Improving an antibody Fv against a YCII-related protein

The target is a YCII-related domain-containing protein from Russulaceae, possibly a single domain of it.

Target sequence: MATTSTPNTKHTFAVWAPDYTDPEAAQRRLAIRAEHLEGIKRLVGEGFIKYGGPVADPESKILNGSLLVVEAESAAAARAVLEKDPYWANNVWDKENLEVRSIDVGVNVR

Starting heavy and light chains: VH: EVQLQESGPGLVKPGGSLSLSCAASGFTFSHYYMSWVRQTPERGLEWVAYIYQLGLADYAPSTVKGRFTVSRDNAKNTLYLQMNSLTSEDTAVYYCAATSPFNDWYFDYWGQGTLVTVSS VL: DIQMTQSPASLSASVGDRVTITCRASENIYIFLAWYQQKPGKSPKLLVYNARNLAEGVPSRFSGSGSGTDFSLTISSLQPEDFATYYCQHYDGYGWTFGSGTKLEIK

The predicted pose of the binder on its target:
């Protein structure tokens, strides 16, 4: 029997990754940004990241977080990938406030 | 009606210095990352410098020698490039360019370009 | 450092022709490639980002394709205003690298 037609089950997760709010946080984000972007490009190419981008203060447009939509086998698996990101290791993303939530497809308005 | 306008052309002898400016209008300058990109027939397009909203800057390896300094004045909507110890290799058309912080993989807006000539 | 190799260096074509130009990256850049159009005496203008997304206001006769190391820009029916030089570009997080350009000339 050919089992290649039945893929492993993947689920979709929303990731809310706010940055720390101390005065040095924005500088830490900029200092490690190149390394972060290398990882992001790879994760997009591997199909882990489906949508995402930086979050900013609406008035200044200074970046202060990340929003992602990812595919993984579980929330724990998704979180494990995110915890390898340079923004985690370098205290850009707030380790106490990173959230991974299961989501489903809703309204998609162009 | 986004506009970026570089300062007029410059002629400088080798070893000399020149300051470029770029006046921005039609968008909120302080929200954007800004860059200098230069172009010659021989080397094509070459990124020179990149500056974030609050003034942290990055430079292409060709400027690692500390000869060029990028800066910005958000109150005046103006980008600057200070070029020192110029050589003939620095002769090029210099463009200013703007990048949204949300999608900075490419340059959204470009100036008209200004010719810098370094010659005896 | 990533090298961007464009081909051909120049190309002659007629209005109405379908034209394809290529860009090869020296290593895997996934989908992270942009295309620019530059007319003589003008600055570059963004046409395509992330390999295949048309920038605002770009006519639908332009399309981008590819991923990994091999990318193409296609113009399905050339118009007089399309004769220009086309550049590919990649940003690797440390700097921007441009291809050497493809000059598209009227035949």

Numbering is sequential along each chain, and binder residues are marked heavy or light. All structures and outcomes here are computed predictions, untested by experiment.

The starting Fv spans a helical surface and a neighbouring loop. Heavy H31 and Q53 hydrogen-bond to the loop's backbone at target E59 and K61, while heavy L54 rests against target I62. Heavy Y52 and L56 cover target L30, and heavy F102 reaches the strand residues P54 and A56 of the target. Heavy W105 and light Y30, F32, H90, Y91 and Y94 line the helical surface from target R33 to G45. Each step mutates the running best, initially this design, and is compared with it.

Step 1. Problem: What follows from heavy T99S in CDR-H3 with light Y91D in CDR-L3? Solution: The pair is predicted to be beneficial and becomes the running best. Light Y91 hydrogen-bonds to target R33 and lies against L37; aspartate gives up that nonpolar contact but forms a salt bridge with R33, keeping the backbone hydrogen bond to target K41. Charge pairing is the likely gain, although heavy position 99, which has no lasting target contact in either form, could contribute indirectly.

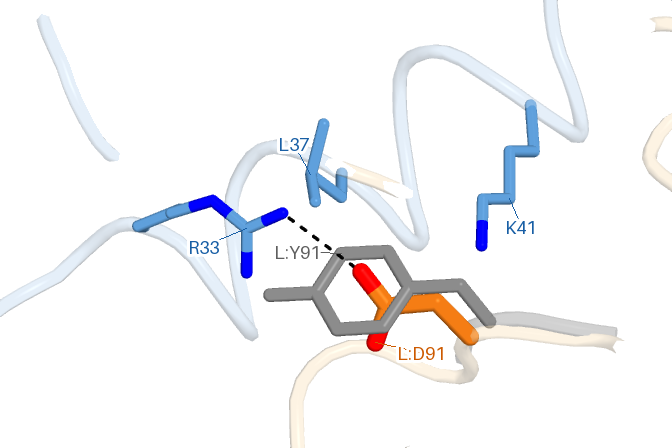
Light Y91D beside target R33, L37 and K41, with the old side chain gray, the new one orange and target residues blue. Throughout, dashed lines are the polar contacts of just the one model drawn; a bond that most other predictions lack is treated as absent in the text.

Step 2. Problem: How do light Y30S and F32Y, both in CDR-L1, fare? Solution: They are expected to reduce affinity greatly and are discarded. The Fv adopts a different pose. Serine loses the tyrosine's contacts with target K41, R42 and G45. Light position 32 leaves target K41 and V44 for L30, R33 and A34, hydrogen-bonding to the backbone of L30 and A34. Its added hydroxyl may favor this other placement.

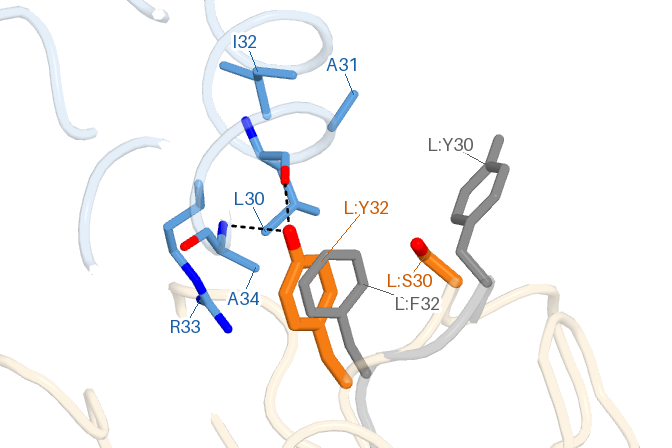
Light F32Y and Y30S, with the old binder laid onto the new pose, near target L30, R33 and A34.

Step 3. Problem: What about light Y30H in CDR-L1 with light D92E and G93E in CDR-L3? Solution: The predicted effect is strongly negative, so none is kept. Histidine stays against target K41 and G45 and hydrogen-bonds to the K41 backbone, while light E92 only grazes target E38. Light E93 presses on target A34 and brings its negative charge near E35, a plausible source of repulsion. Light D91 also trades its salt bridge with target R33 for one with K41.

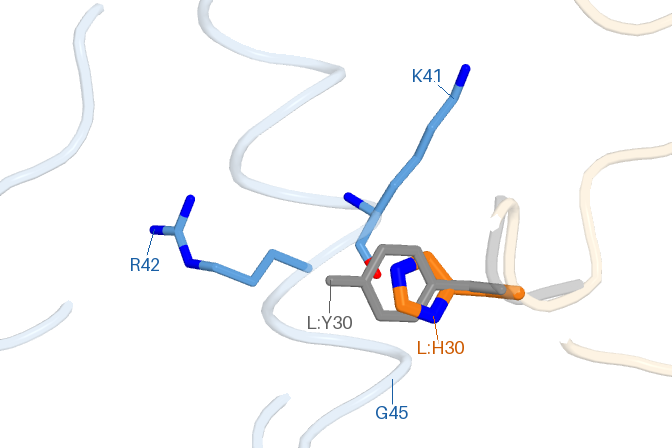
Light Y30H with target K41, R42 and G45.

Step 4. Problem: How does the design respond to light Y30R and D91V? Solution: It becomes a far poorer predicted binder, and both are dropped. No reliable pose emerges, so the new contacts are unknown. Valine cannot keep the salt bridge to target R33, and arginine would bring positive charge toward target K41 and R42; either could be responsible.

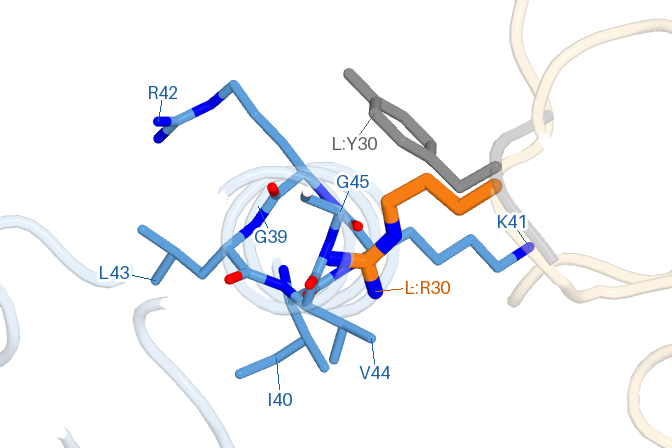
Light Y30R, with the variant laid onto the earlier design's pose, near target K41, R42 and G45.

Step 5. Problem: What happens with heavy Y52Q in CDR-H2 and heavy D104Y in CDR-H3? Solution: The pair is predicted to be neutral, and the running best stands. Glutamine retains little of the ring's contact with target L30, but heavy Y50 now meets that leucine, and heavy L56 reaches target A26 and Q27. Heavy Y104 replaces a salt bridge to target R33 with a hydrogen bond and side-chain packing. Gains and losses seem to cancel.

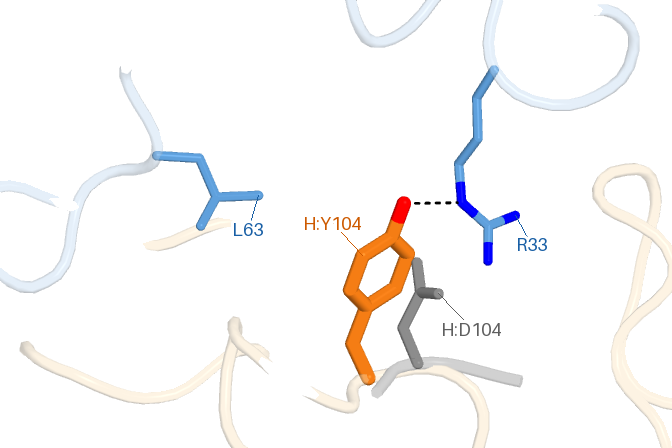
Heavy D104Y with target R33 and L63.

Step 6. Problem: What is the effect of heavy S30G and Y33E in CDR-H1 with light Y94L? Solution: The set is predicted to be highly deleterious and is set aside. The complex cannot be modelled with confidence. Beforehand, heavy S30 skims target S60, heavy Y33 skims target L30 and L63, and light Y94 rests on target A34. Glutamate may be ill suited to those leucines, but the cause is unresolved.

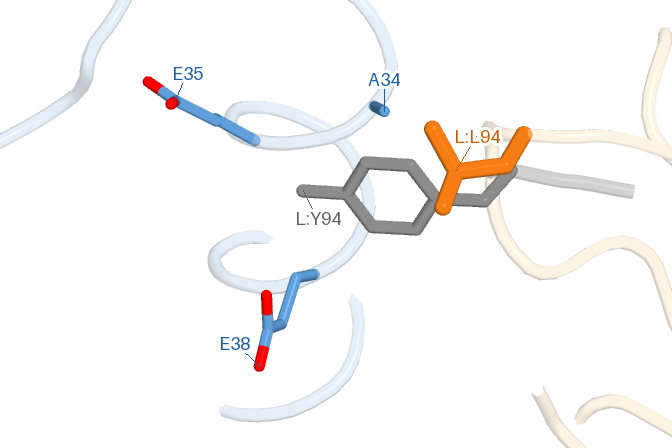
Light Y94L with target A34, E35 and E38.

Step 7. Problem: How do heavy H31G in CDR-H1 and light Y94K in CDR-L3 compare with the running best? Solution: They are expected to reduce affinity sharply and are not retained. Glycine loses the histidine's hydrogen bond to the target E59 backbone and most of its contact with S60 and K61. Lysine leaves target A34 without finding a stable partner. Losing a ring at each of these separate patches probably loosens the fit.

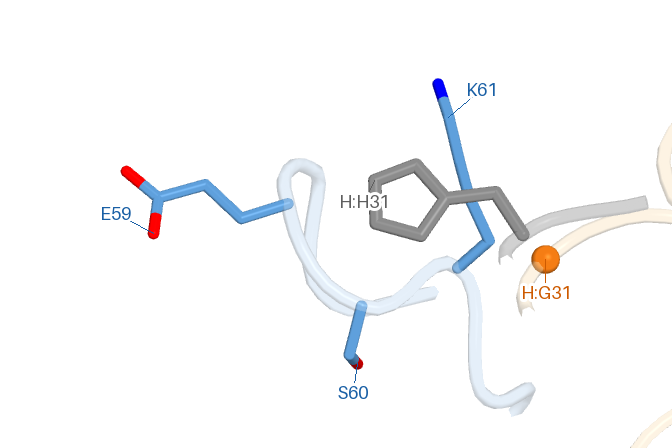
Heavy H31G with target E59, S60 and K61.

Step 8. Problem: What do heavy P101Y in CDR-H3 and light D92K do? Solution: Their predicted effect is strongly negative, and neither is kept. Light K92, replacing an aspartate that only brushes target K41, gains a salt bridge with target E38, though light E27 also ends up near that acid. Heavy position 101 moves from target L63 to A56 and K61, while heavy F102 loses target V55, A56 and K61. The new ring appears to displace its neighbour.

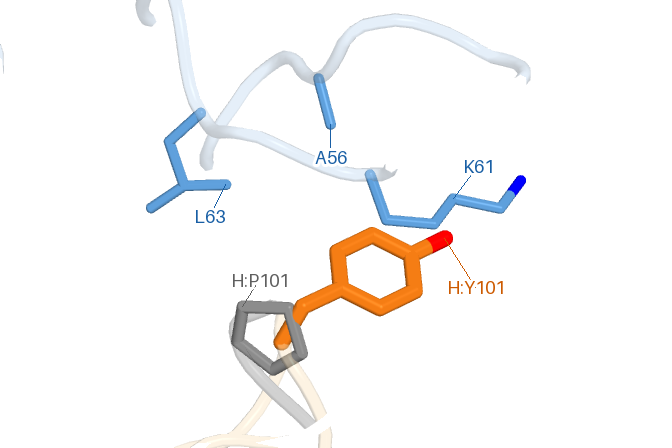
Heavy P101Y with target A56, K61 and L63.

Step 9. Problem: What does light G93Q do on its own? Solution: It is predicted to be deleterious, so glycine stays. Glycine sits lightly against target R33, A34 and L37, whereas glutamine grazes A34 and E38. Light D91 gains a salt bridge with target K41, but light Y94 loses target A34. A side chain here may disturb how CDR-L3 settles against the helix.

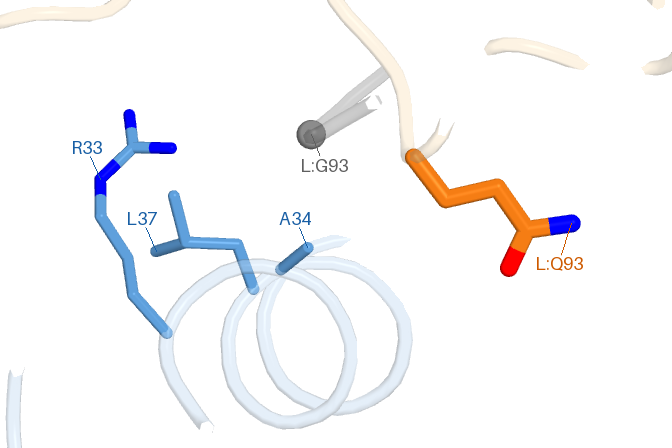
Light G93Q with target R33, A34 and L37.

Step 10. Problem: What does heavy W105Q in CDR-H3 do on its own? Solution: It is expected to enhance affinity and joins the running best. Tryptophan lies against target L37 and K41, whereas glutamine hydrogen-bonds to K41. A smaller, flexible, polar side chain seems to suit the space beside this lysine better than a bulky ring.

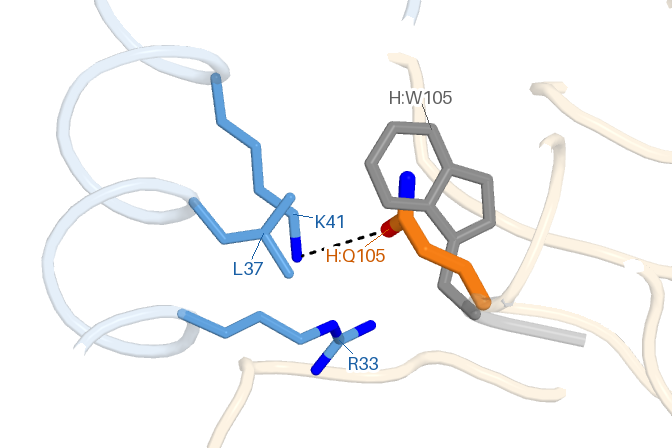
Heavy W105Q with target R33, L37 and K41.

Step 11. Problem: How do heavy H31Y and light F32Y fare together? Solution: The variant is a much poorer predicted binder and is discarded. It has no dependable pose to inspect. The mutations replace the histidine that bonds to the target E59 backbone and add a hydroxyl to the ring against target K41 and V44. Light F32Y also features in step 2, which casts suspicion on it without isolating it.

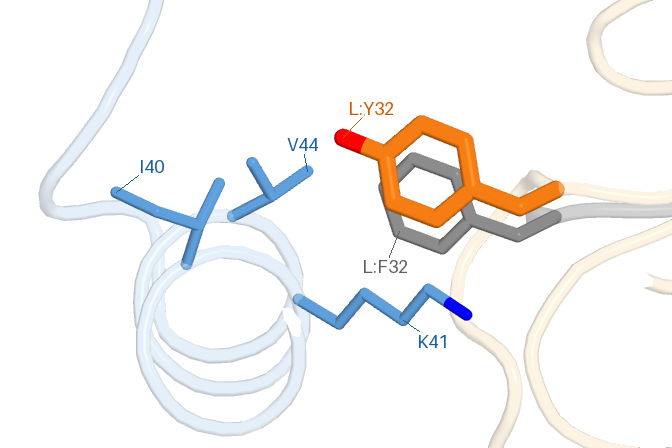
Light F32Y, with the variant laid onto the earlier design's pose, near target I40, K41 and V44.

Step 12. Problem: What follows from heavy F102Y with light I29L and Y30G? Solution: The predicted effect is positive, and all three are carried forward. Heavy Y102 keeps target P54, A56 and K61 but lets go of V55. Light L29 newly brushes target K41, as does light G30, which gives up the tyrosine's broad contact. Light F32 shifts from target V44 to I40, and hydrogen bonds from heavy Q105 and the light D91 backbone to target K41 disappear. These contacts do not readily explain the gain, but they suggest that light Y30 is dispensable here.

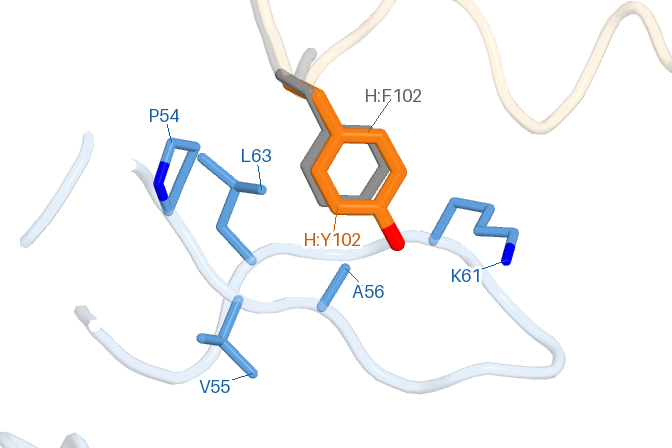
Heavy F102Y with target P54, V55, A56, K61 and L63.

Step 13. Problem: What about heavy S30R and Y33R with light Y94W? Solution: A large drop in affinity is expected, and the running best is unchanged. Heavy R30 gains a hydrogen bond to the target E59 backbone, but heavy R33 sits near target R33, where the positive charges probably repel. Tryptophan contacts target A34 and E35 but lacks the hydrogen bond that light Y94 now makes to E35.

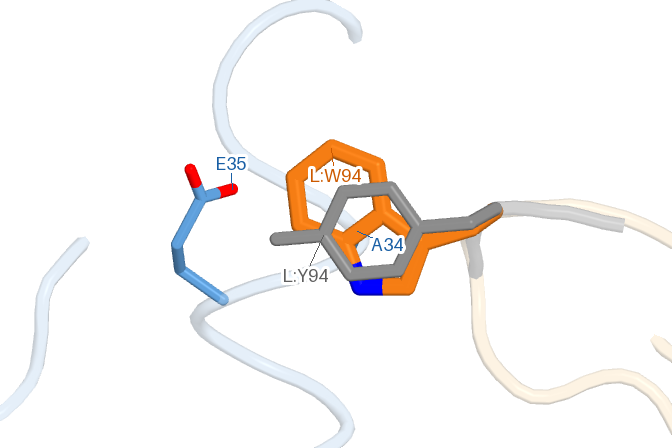
Light Y94W with target A34 and E35.

Step 14. Problem: What is the effect of heavy H31G and Y33F with light I31F? Solution: The combination is predicted to be highly deleterious and is dropped. Heavy F33 sits more firmly against target L63, and light F31 meets target V44 as isoleucine does. However, glycine again forfeits the bond to target E59, and heavy Y102 loses target P54 and K61. The echo of step 7 points toward heavy H31G, though it is never tried alone.

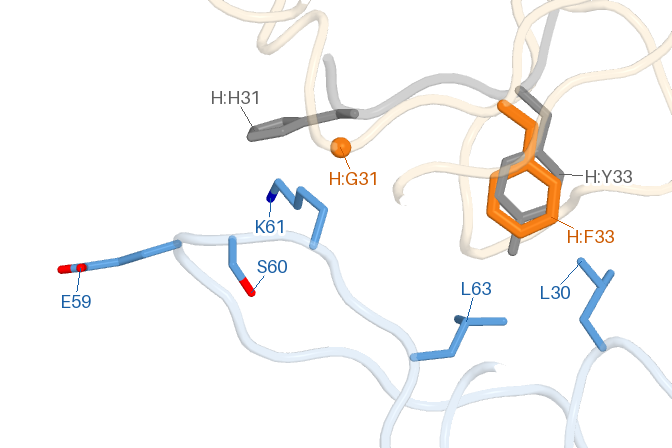
Heavy H31G and Y33F with target L30, E59, S60, K61 and L63.

Step 15. Problem: What does heavy P101L do on its own? Solution: It gives a far poorer predicted binder, so proline stays. Proline lightly touches target P54, K61 and L63. Leucine makes fuller contact with L63, but heavy H31 loses target E59 and S60, and heavy Y102 loses target K61. As in step 8, the neighbours suffer, suggesting that the compact, rigid proline keeps them in position.

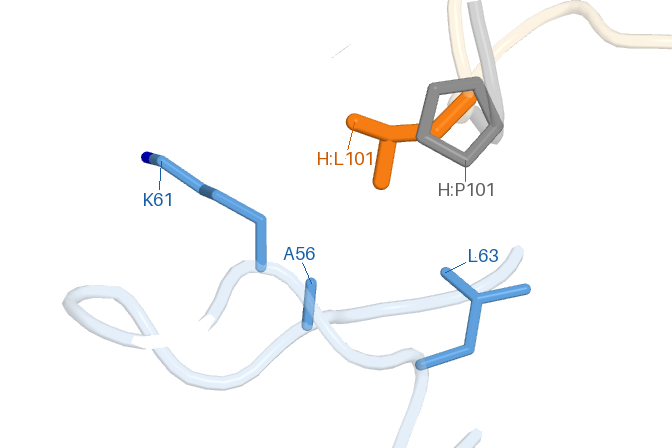
Heavy P101L with target A56, K61 and L63.

Step 16. Problem: How do heavy L56D in CDR-H2 and light G93I fare? Solution: Their predicted effect is strongly negative, and both are discarded. The placement of the Fv becomes uncertain. Aspartate puts a charge where leucine covers target L30, and isoleucine adds bulk where glycine approaches target R33, A34 and L37. Step 9 makes crowding plausible, but either mutation could contribute.

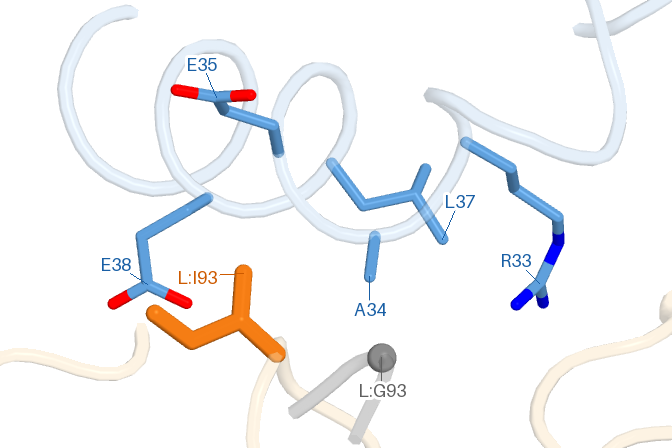
Light G93I with target R33, A34, E35, L37 and E38.

Step 17. Problem: What happens with heavy Y102F and light D91Y, which restore the starting residues? Solution: The pair is expected to reduce affinity greatly and is not adopted. Heavy F102 keeps the tyrosine's contacts and regains target V55. Light Y91 exchanges the salt bridge to target R33 for a hydrogen bond and lies against R33 and L37, while heavy Q105 loses its contact with L37. With step 1, this supports aspartate at light 91, although the heavy Y102 hydroxyl may also matter.

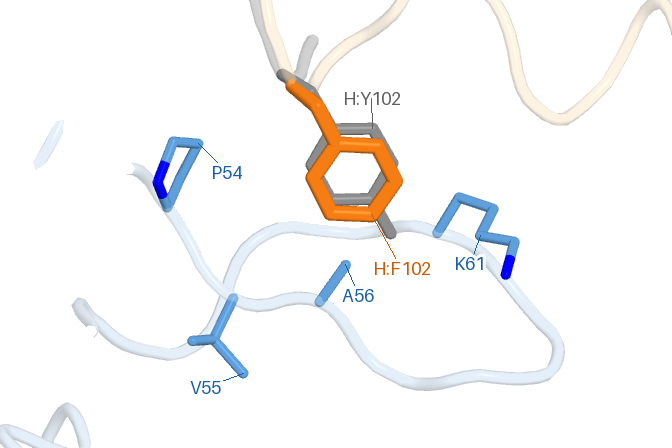
Heavy Y102F with target P54, V55, A56 and K61.

Step 18. Problem: What do heavy Y52L and L54D in CDR-H2 do? Solution: They are predicted to be neutral, leaving the running best in place. Leucine covers target L30 as tyrosine does, while aspartate only skims target A26 and I62, loosening the nonpolar contact with I62. Heavy L56 gains target Q27, but heavy H31 loses target S60 and heavy Q105 loses target L37. These CDR-H2 positions appear fairly tolerant.

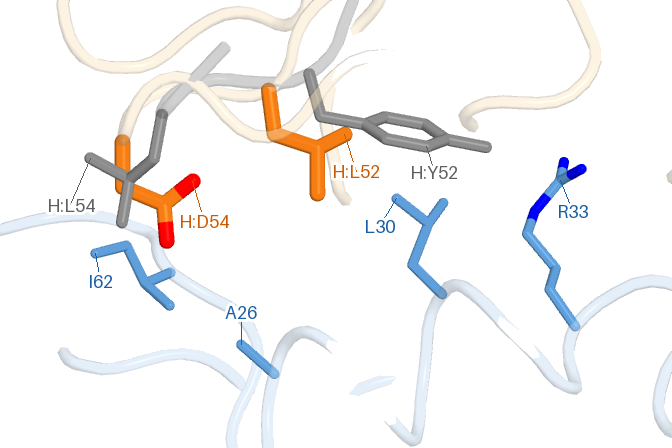
Heavy Y52L and L54D with target A26, L30, R33 and I62.

The overall best is the design from step 12, carrying heavy T99S, F102Y and W105Q with light I29L, Y30G and Y91D. It is a far better predicted binder than the start, and its interface is modelled with confidence.

Final heavy and light chains: VH: EVQLQESGPGLVKPGGSLSLSCAASGFTFSHYYMSWVRQTPERGLEWVAYIYQLGLADYAPSTVKGRFTVSRDNAKNTLYLQMNSLTSEDTAVYYCAASSPYNDQYFDYWGQGTLVTVSS VL: DIQMTQSPASLSASVGDRVTITCRASENLGIFLAWYQQKPGKSPKLLVYNARNLAEGVPSRFSGSGSGTDFSLTISSLQPEDFATYYCQHDDGYGWTFGSGTKLEIK

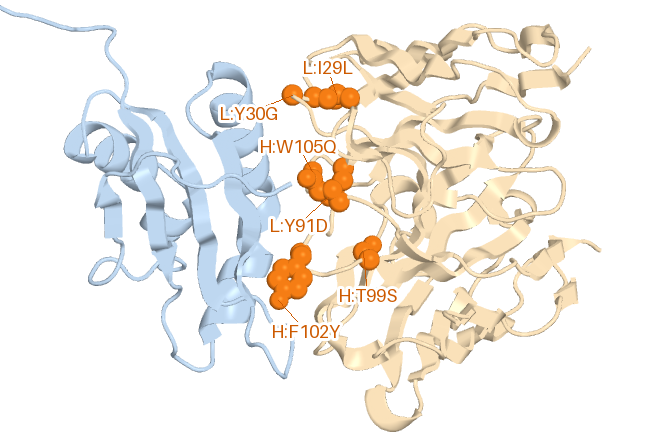
The final complex, with the target pale blue, the binder pale orange and side chains that differ from the start as orange spheres.

On the helical surface, the predictions favor an acid at light 91 facing target R33. Heavy D104 also pairs with that arginine, though tyrosine is tolerated there alongside heavy Y52Q. Glutamine is preferred to tryptophan at heavy 105, near target L37 and K41, and glycine at light 93. The best design also keeps light F32 against target I40 and K41, light I31 against target V44, and light Y94 at target A34 and E35.

At the target's loop and strand, the predictions favor proline at heavy 101, an aromatic ring at heavy 102 against target P54, A56 and K61, and histidine at heavy 31 bonding to the target E59 backbone. Heavy Q53 bonds to the target K61 backbone but is never varied. Nonpolar side chains cover target L30 and I62, with latitude at heavy 52 and 54.

The predictions argue most directly against replacing heavy P101 or light G93 with something larger. From combined mutations, they also caution against charge at heavy 33, tyrosine at light 32, acid near target E35, and replacing heavy H31 or light Y94. A new contact tends not to pay when its neighbours lose theirs.